Mutating a minibinder against a Desulfovibrio NlpC/P60 family protein

The surface covered on this NlpC/P60 family protein from Desulfovibrio combined a proline-rich loop, hydrophobic side chains on strands, and charged residues on helices and loops. The binder, a helical protein of 70 residues, met it with its first and third helices. All structures and binding effects described here were inferred by computation, and none was observed experimentally.

Target sequence: MMDLDQYVGLPWKLGGRDSRGLDCFGLVRLVLAEQAGILLPDWLDDPDALARSVSDRCRAFERHRPDMDFFLPVPPFRQQVLDIAAFFRGGVMWHMGILVEYPDIILHIEDTTGSQRESLSRRPDLRAQLGGFYRARCR

Starting binder sequence: SELEREVFLFNAKLDGKIYQFGFDWMEGKATKEEAKKMYDSLKKLKEKKPEEFRQHIQDSMDFLLELINQ

In silico complex, binder last:
Amino acid sequence: MMDLDQYVGLPWKLGGRDSRGLDCFGLVRLVLAEQAGILLPDWLDDPDALARSVSDRCRAFERHRPDMDFFLPVPPFRQQVLDIAAFFRGGVMWHMGILVEYPDIILHIEDTTGSQRESLSRRPDLRAQLGGFYRARCR
Amino acid sequence: SELEREVFLFNAKLDGKIYQFGFDWMEGKATKEEAKKMYDSLKKLKEKKPEEFRQHIQDSMDFLLELINQ
């Protein structure tokens, strides 16, 4: 049985890619690597991925989206554990998390709180911005 | 490319609306009539802009059809 509770309570760090500090992409990357053996690029060579501005980080995510062609959109309510929740604001993807319990409990990290398990039903601000779930695959 | 980004975001917005409807449905806050209205609206939009619709949106629209037919 997969134990995802080990990823709760981890500290936030811009550009963080291990358990000593993670940003939203870093948490997703760590969980997929350790639980599914799927290794995503770390993108630390892109200075916008480390920008303090949310707008600049969103542009970095958009620049690397073609490299994420291995992420398949999941039909509504077919999402499963380890699928990636993507959140959109102002026409850009600005945040992400990973599904840990169907239909809507995600593991995600924010700079003020560290990593948490949260139901989207208790986060209407995030749920309103959900663009869907995506499934990563090896290749 | 800017066109590929715009198409991606267009489809993500459609999926997002369908997810919001589905959450409302699971909470007892939506009706079959609303599902049909959303399905019909998406069908008309697809006929008007067929090149902008990605294939996976049909799976999302089929979810709405399942709700209509319950």

Binder helix 1 ran from the target's Glu62 and Phe88 across to its Phe77 and Arg127, while helix 3 lay along the target loop from Pro73 to Arg78. Each trial changed binder residues in the best design so far, initially the starting sequence, and was compared with it.

Trial 1. Tyr19→Ala + Phe63→Gln reduced predicted binding greatly. Tyr19, on helix 1, had hydrogen-bonded to the backbone of target Val74 and Pro75 and packed against Pro76, Phe77, Leu130, Gly132 and Phe133. Phe63, on helix 3, had also covered target Pro76 and Phe77. No reliable binding mode emerged, plausibly because both rings were stripped from the same hydrophobic patch.

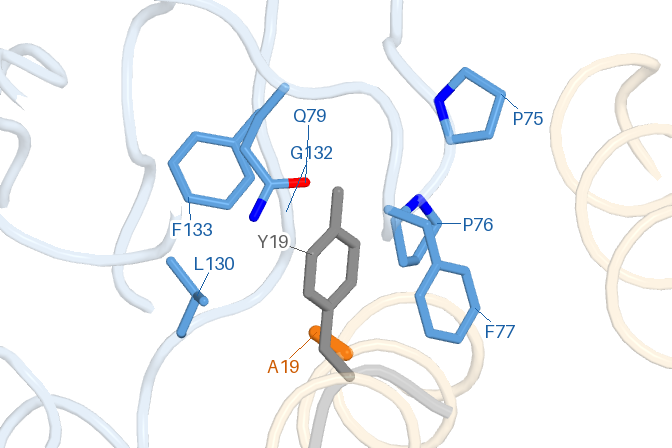
Tyr19→Ala near target Pro76, Phe77 and Phe133, with the old side chain gray, the new one orange and target residues blue. The close-ups each come from a single predicted structure, whose polar contacts are dashed; only those that persist from model to model count as bonds in the text.

Trial 2. Tyr19→Asn + Gln20→Glu gave a much poorer predicted binder. Gln20 had rested against target Arg127 and hydrogen-bonded to its backbone. Glutamate might suit an arginine's charge, but it lacks glutamine's side-chain donor, and asparagine is short and polar for the tyrosine's site. The complex could not be modelled with confidence.

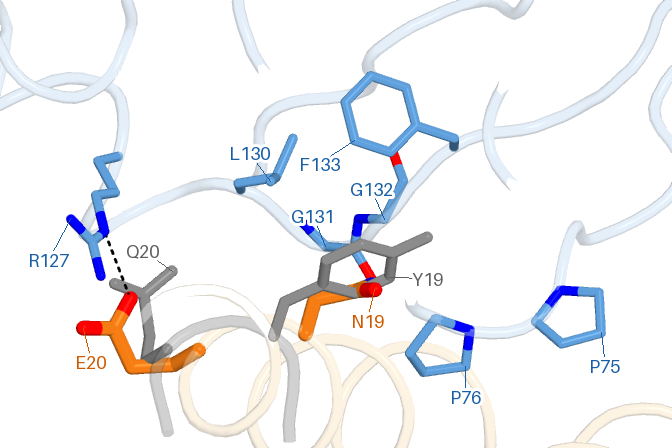
Tyr19→Asn + Gln20→Glu beside target Pro76, Arg127, Leu130 and Phe133.

Trial 3. With Leu9→His + Ser60→Met, predicted affinity was far lower. Leu9 on helix 1 had touched target Phe88 and Gly91, and Ser60 on helix 3 had sat against target Pro76. The variant found no dependable placement. A polar ring on a nonpolar patch, or crowding at the loop, could have been responsible.

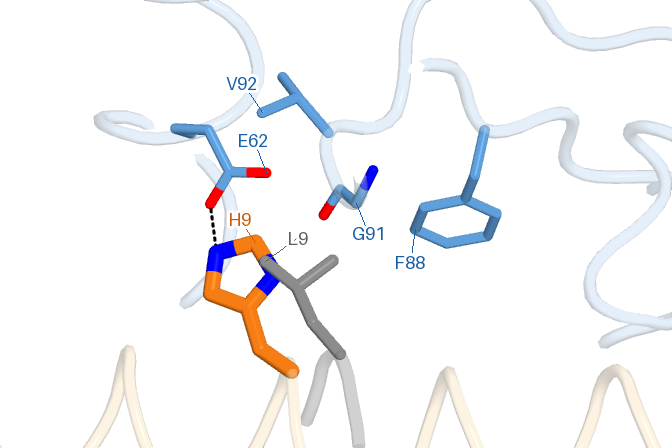
Leu9→His near target Phe88 and Gly91.

Trial 4. Tyr19→Trp + Asp59→Phe was predicted to be very harmful. Tryptophan kept much of the tyrosine's packing but lost target Phe77 and the backbone hydrogen bonds. Phe59 touched target Pro75, as aspartate had. Binder Asp24 gained a salt bridge to target Arg127, but binder Phe8 left target Tyr134, and binder Leu9 left Phe88 and Gly91. The added bulk may have unseated helix 1.

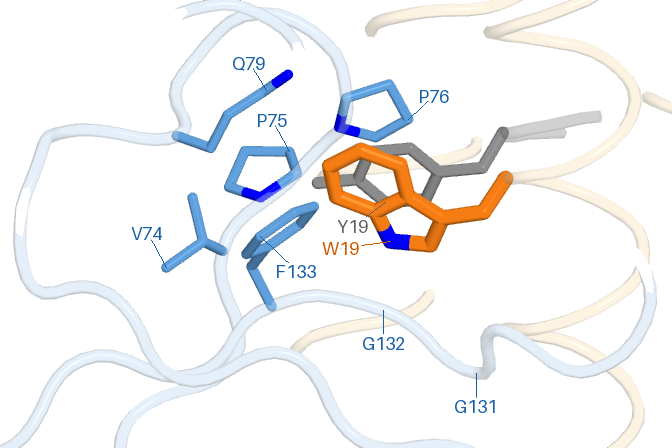
Tyr19→Trp among target Pro75, Pro76, Gln79 and Phe133.

Trial 5. Leu9→Ile + Phe63→Tyr was expected to enhance affinity, and both mutations were carried forward. Ile9 still packed against target Phe88 and Gly91, and Tyr63 against target Pro76 and Phe77, so the nonpolar contacts were preserved. Binder Arg54 no longer lay close to target Arg65. Relief of that repulsion may have helped, but neither mutation could be credited alone.

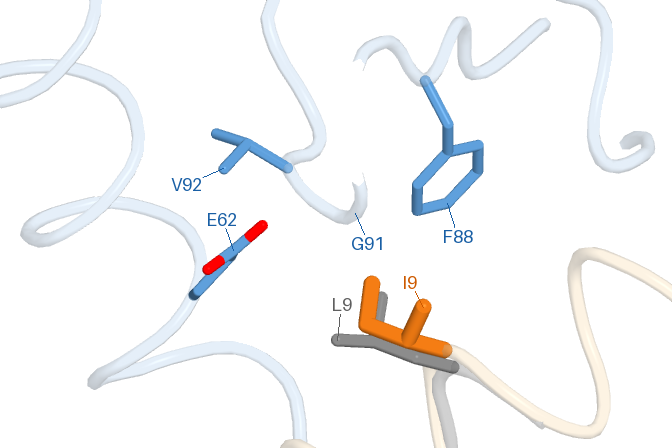
Leu9→Ile beside target Phe88 and Gly91.

Trial 6. Predicted binding fell steeply with Phe8→Thr + Tyr19→Phe. On helix 1, Phe8 had spanned target Arg65, Phe88, Met93 and Tyr134, whereas threonine reached only Arg65. Binder Ile9 also lost target Phe88. Phe19 retained the tyrosine's packing partners, which pointed toward the smaller residue at position 8, although the missing hydroxyl could also have mattered.

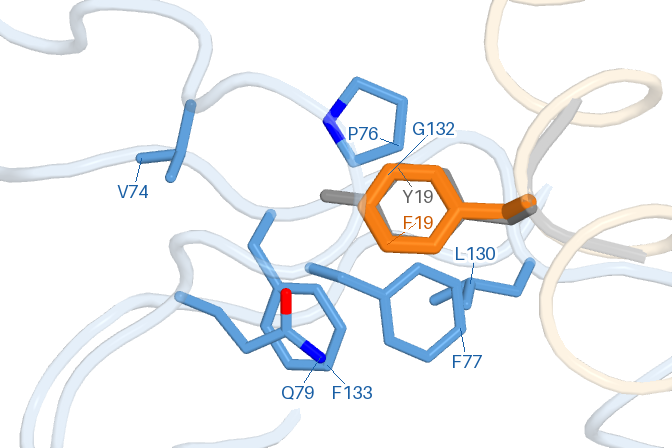
Tyr19→Phe among target Pro76, Phe77, Leu130 and Phe133.

Trial 7. Phe8→Trp + Tyr63→Leu was expected to reduce affinity sharply. Trp8 kept target Arg65, Phe88 and Met93 but missed Tyr134, and Leu63 traded target Pro76 and Phe77 for Pro75 and Arg78. Binder Tyr19 and Phe23 lost Phe77 as well, and Ile9 lost Phe88. New contacts from binder Leu67 to Phe77 and Tyr19 to Pro75 apparently could not replace that aromatic packing.

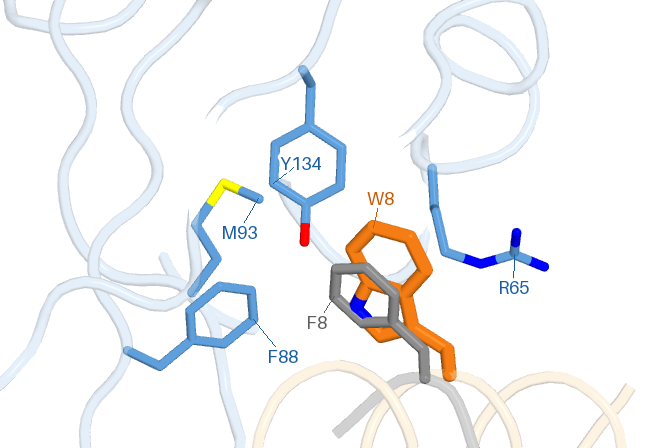
Phe8→Trp against target Arg65, Phe88, Met93 and Tyr134.

Trial 8. Phe23→Thr + His56→Leu left predicted affinity much lower. Phe23, on helix 1, had nestled among target Phe77, Asp104, Arg127 and Leu130, while His56, on helix 3, had touched target Pro73. No convincing complex formed. Threonine was probably too small for the site, and its branching is also less favorable in a helix.

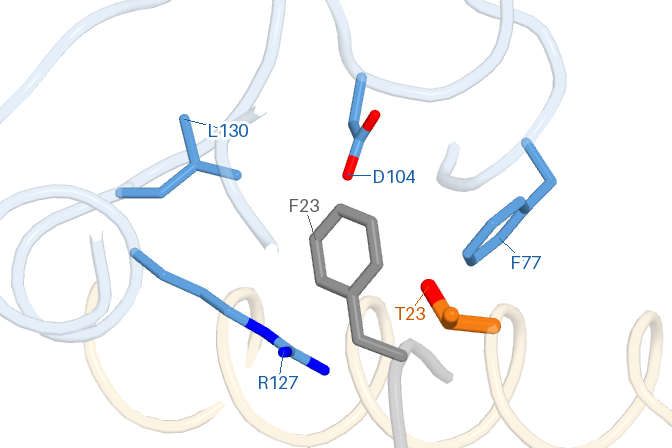
Phe23→Thr near target Phe77, Asp104, Arg127 and Leu130.

Trial 9. Gln20→Trp + Tyr63→Phe was predicted to be strongly harmful. Gln20 had by now only grazed target Arg127 and Ala128, and the variant's position on the target was uncertain. Phenylalanine at 63 had packed against target Pro76 and Phe77 in the starting design, so suspicion fell more on the bulky tryptophan.

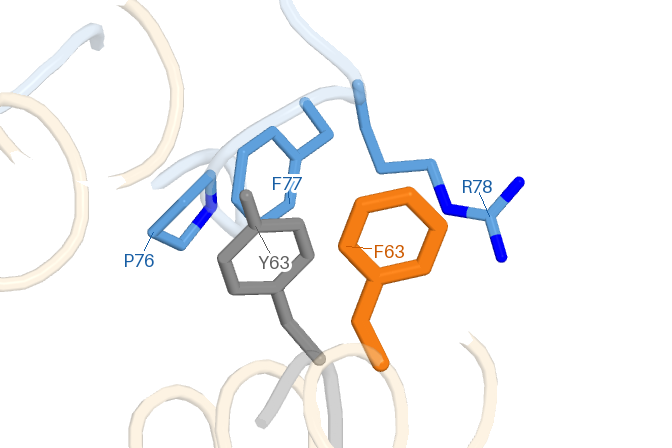
Tyr63→Phe beside target Pro76, Phe77 and Arg78.

Trial 10. Phe23→Trp + His56→Gly made a far poorer predicted binder, with no trustworthy bound arrangement. Tryptophan may have fitted badly between target Phe77 and Arg127. Glycine, meanwhile, removed the side chain that had met target Pro73 and could have loosened helix 3.

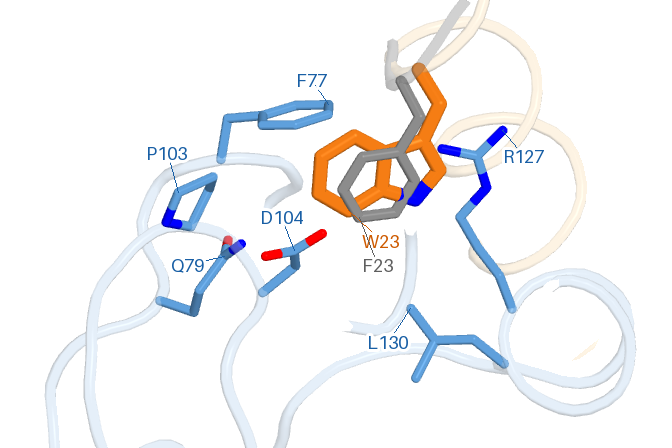
Phe23→Trp among target Phe77, Asp104, Arg127 and Leu130.

Trial 11. After His56→Tyr + Tyr63→Met, predicted binding was essentially unchanged, and the pair was not kept. Tyr56 extended the histidine's contact with target Pro73 along Val74, Pro75 and Pro76, while Met63 only brushed the loop. Binder Tyr19 gained a hydrogen bond to the target Phe77 backbone, but binder Asp59 and Ser60 lost their proline contacts. The gains and losses may have cancelled.

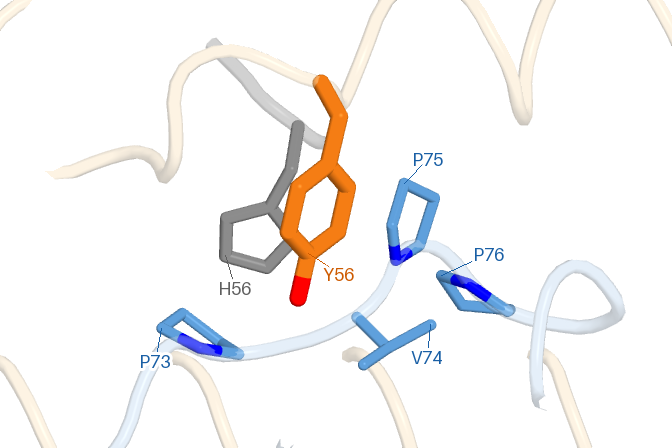
His56→Tyr along target Pro73 to Pro76, with the old binder laid onto the new pose.

Trial 12. Predicted affinity dropped a long way with Gln20→His + His56→Ile. His20 just skimmed target Arg127, Ile56 retained target Pro73, and binder Ile9 lost target Phe88. These modest contact changes did not explain so large a decline.

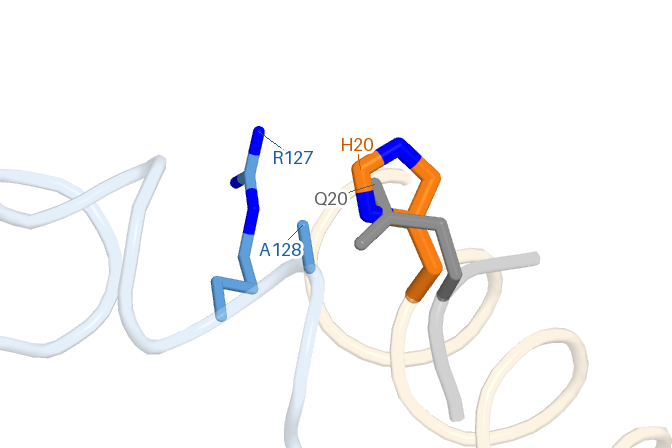
Gln20→His near target Arg127 and Ala128.

Trial 13. Phe23→Leu + Asp24→Pro greatly reduced predicted binding. Leucine kept target Asp104 and Arg127 but lost the hydrophobic Phe77 and Leu130, and Pro24 lacked even aspartate's light touch on Arg127. The binder shifted, breaking the salt bridge from its Glu27 to target Arg127 and parting its Tyr19 from target Phe77. Proline cannot donate a backbone hydrogen bond and may have distorted helix 1.

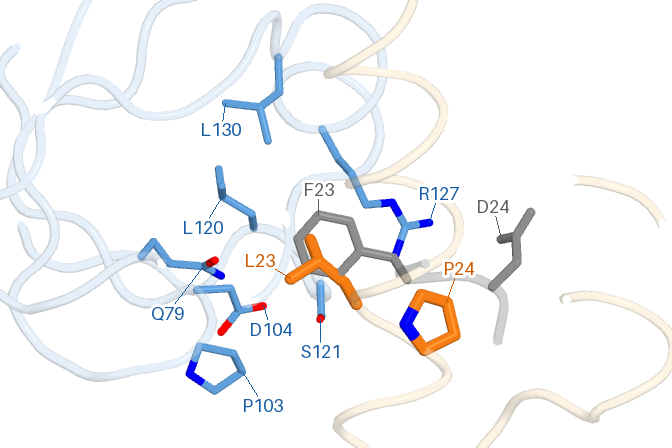
Phe23→Leu + Asp24→Pro near target Asp104, Arg127 and Leu130.

Trial 14. Arg5→Tyr + Glu27→Asp was expected to reduce affinity severely. At opposite ends of helix 1, Arg5 had formed a salt bridge with target Glu62 and a hydrogen bond to the Gly91 backbone, and Glu27 had paired with target Arg127. Tyrosine removed one charge and aspartate shortened the reach of the other, which may be why no credible complex emerged.

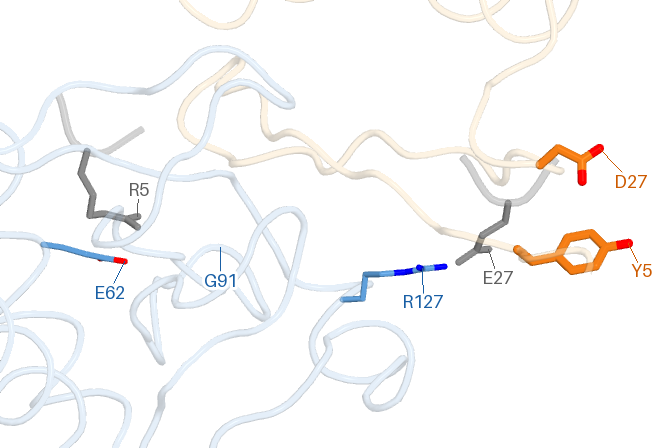
Arg5→Tyr + Glu27→Asp near target Glu62, Gly91 and Arg127, with the variant laid onto the earlier design's pose.

Trial 15. With Phe23→Met + Tyr63→Pro, predicted affinity was far lower. Both rings had packed against target Phe77, and the variant could not be placed reliably. Methionine is hydrophobic but offers no flat face, and proline probably disrupted helix 3.

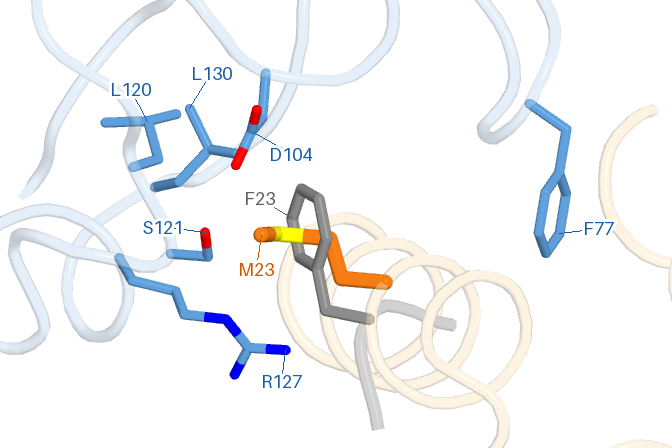
Phe23→Met among target Phe77, Asp104, Arg127 and Leu130.

Trial 16. Asp15→Gln + Met38→Lys improved predicted binding, and this variant became the best design so far. Asp15, on helix 1, had made only glancing contact with target Pro76 and Gly131. Glutamine, longer and able to donate a hydrogen bond, bonded to the target Val74 backbone and packed against Pro76. Binder Tyr19 gained hydrogen bonds to target Gln79 and the Phe77 backbone, while binder Ile9 and Ser60 lost their packing. Position 38, on helix 2, had no steady target contact before or after, making Gln15 the likelier contributor, though it was not tested alone.

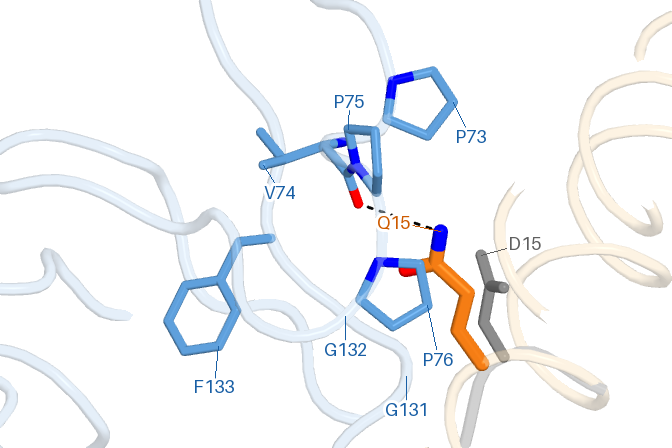
Asp15→Gln beside target Val74, Pro75 and Pro76.

Trial 17. Ala12→Tyr + Gly22→Ser gave a poorer predicted binder. On helix 1, Tyr12 kept alanine's contact with target Phe88 and added packing and a backbone hydrogen bond at Gly91, while Ser22 pressed closer to target Phe77. However, binder Phe8 lost target Tyr134, binder Gln15 lost target Pro76, and binder Tyr19 exchanged its bond to the target Phe77 backbone for bonds at Val74 and Pro75. Enlarging these small residues seemingly displaced more useful contacts.

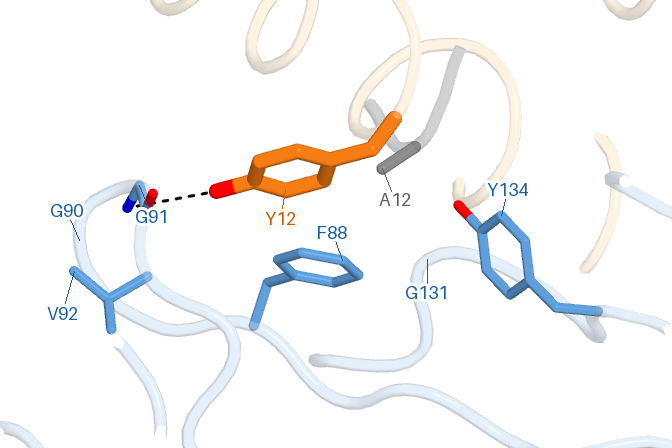
Ala12→Tyr near target Phe88, Gly91 and Tyr134.

Trial 18. Arg5→Glu + Phe23→Val was predicted to be very harmful, and no well-defined complex resulted. The charge reversal put an acid where arginine had paired with target Glu62. Valine was also unlikely to fill the space between target Phe77, Arg127 and Leu130.

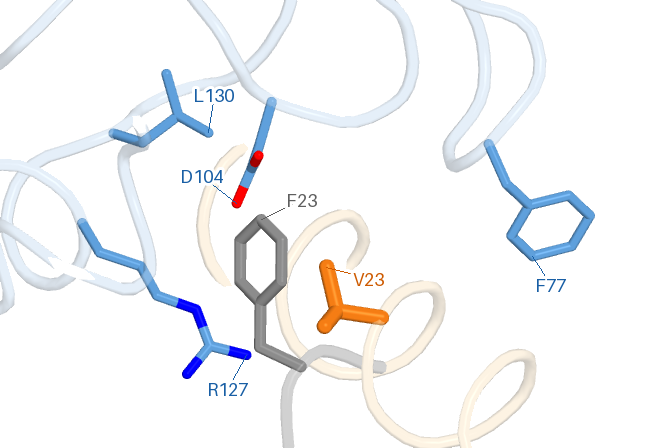
Phe23→Val near target Phe77, Asp104, Arg127 and Leu130.

Trial 19. Tyr19→Arg + Tyr63→Trp lowered predicted affinity greatly, leaving the binding mode unresolved. Arginine brought a flexible, charged chain to the largely hydrophobic site where Tyr19 had packed and hydrogen-bonded to target Phe77 and Gln79. Tryptophan may also have crowded target Pro76 and Phe77.

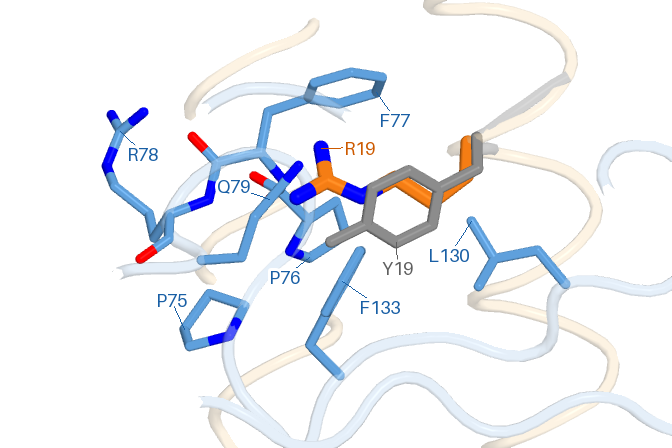
Tyr19→Arg among target Pro76, Phe77, Gln79 and Phe133, with the variant laid onto the earlier design's pose.

The best design overall came from trial 16 and carried Leu9→Ile + Asp15→Gln + Met38→Lys + Phe63→Tyr. Its predicted binding was far better than that of the starting design, and its interface was modelled with confidence.

Final binder sequence: SELEREVFIFNAKLQGKIYQFGFDWMEGKATKEEAKKKYDSLKKLKEKKPEEFRQHIQDSMDYLLELINQ

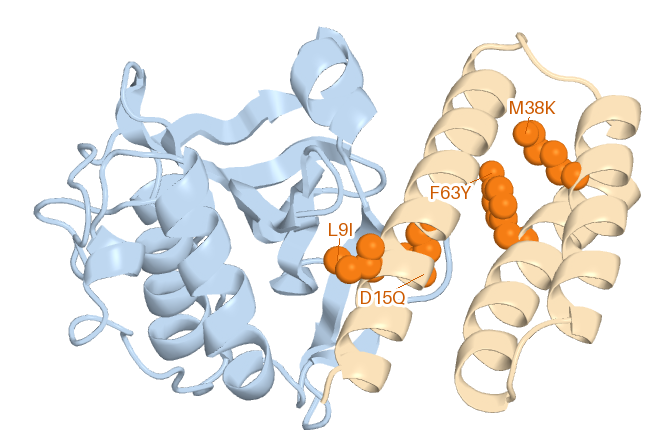
The whole final complex, with the target pale blue, the binder pale orange and side chains that differ from the start as orange spheres.

Because mutations came in pairs, the preferences at single positions remained inferences. The predictions favored aromatic rings around target Pro76 and Phe77: binder Tyr19 for packing and hydrogen bonding, Phe23 reaching across to target Arg127 and Leu130, and Tyr63 covering the loop. Methionine at 63 was tolerated alongside Tyr56. Binder Phe8 suited a second patch at target Phe88 and Tyr134. Every variant that replaced residue 8, 19 or 23 fared much worse, even when the replacement was aromatic.

Around this core, the predictions favored a side chain that could hydrogen-bond to the target Val74 backbone, as binder Gln15 did, and complementary charges: binder Arg5 with target Glu62, Glu27 with target Arg127, and Glu66 with target Arg78. They favored keeping binder positions 12 and 22 small and glutamine at 20, and avoiding proline within the contacting helices, like charges across the interface, and added bulk that costs existing contacts.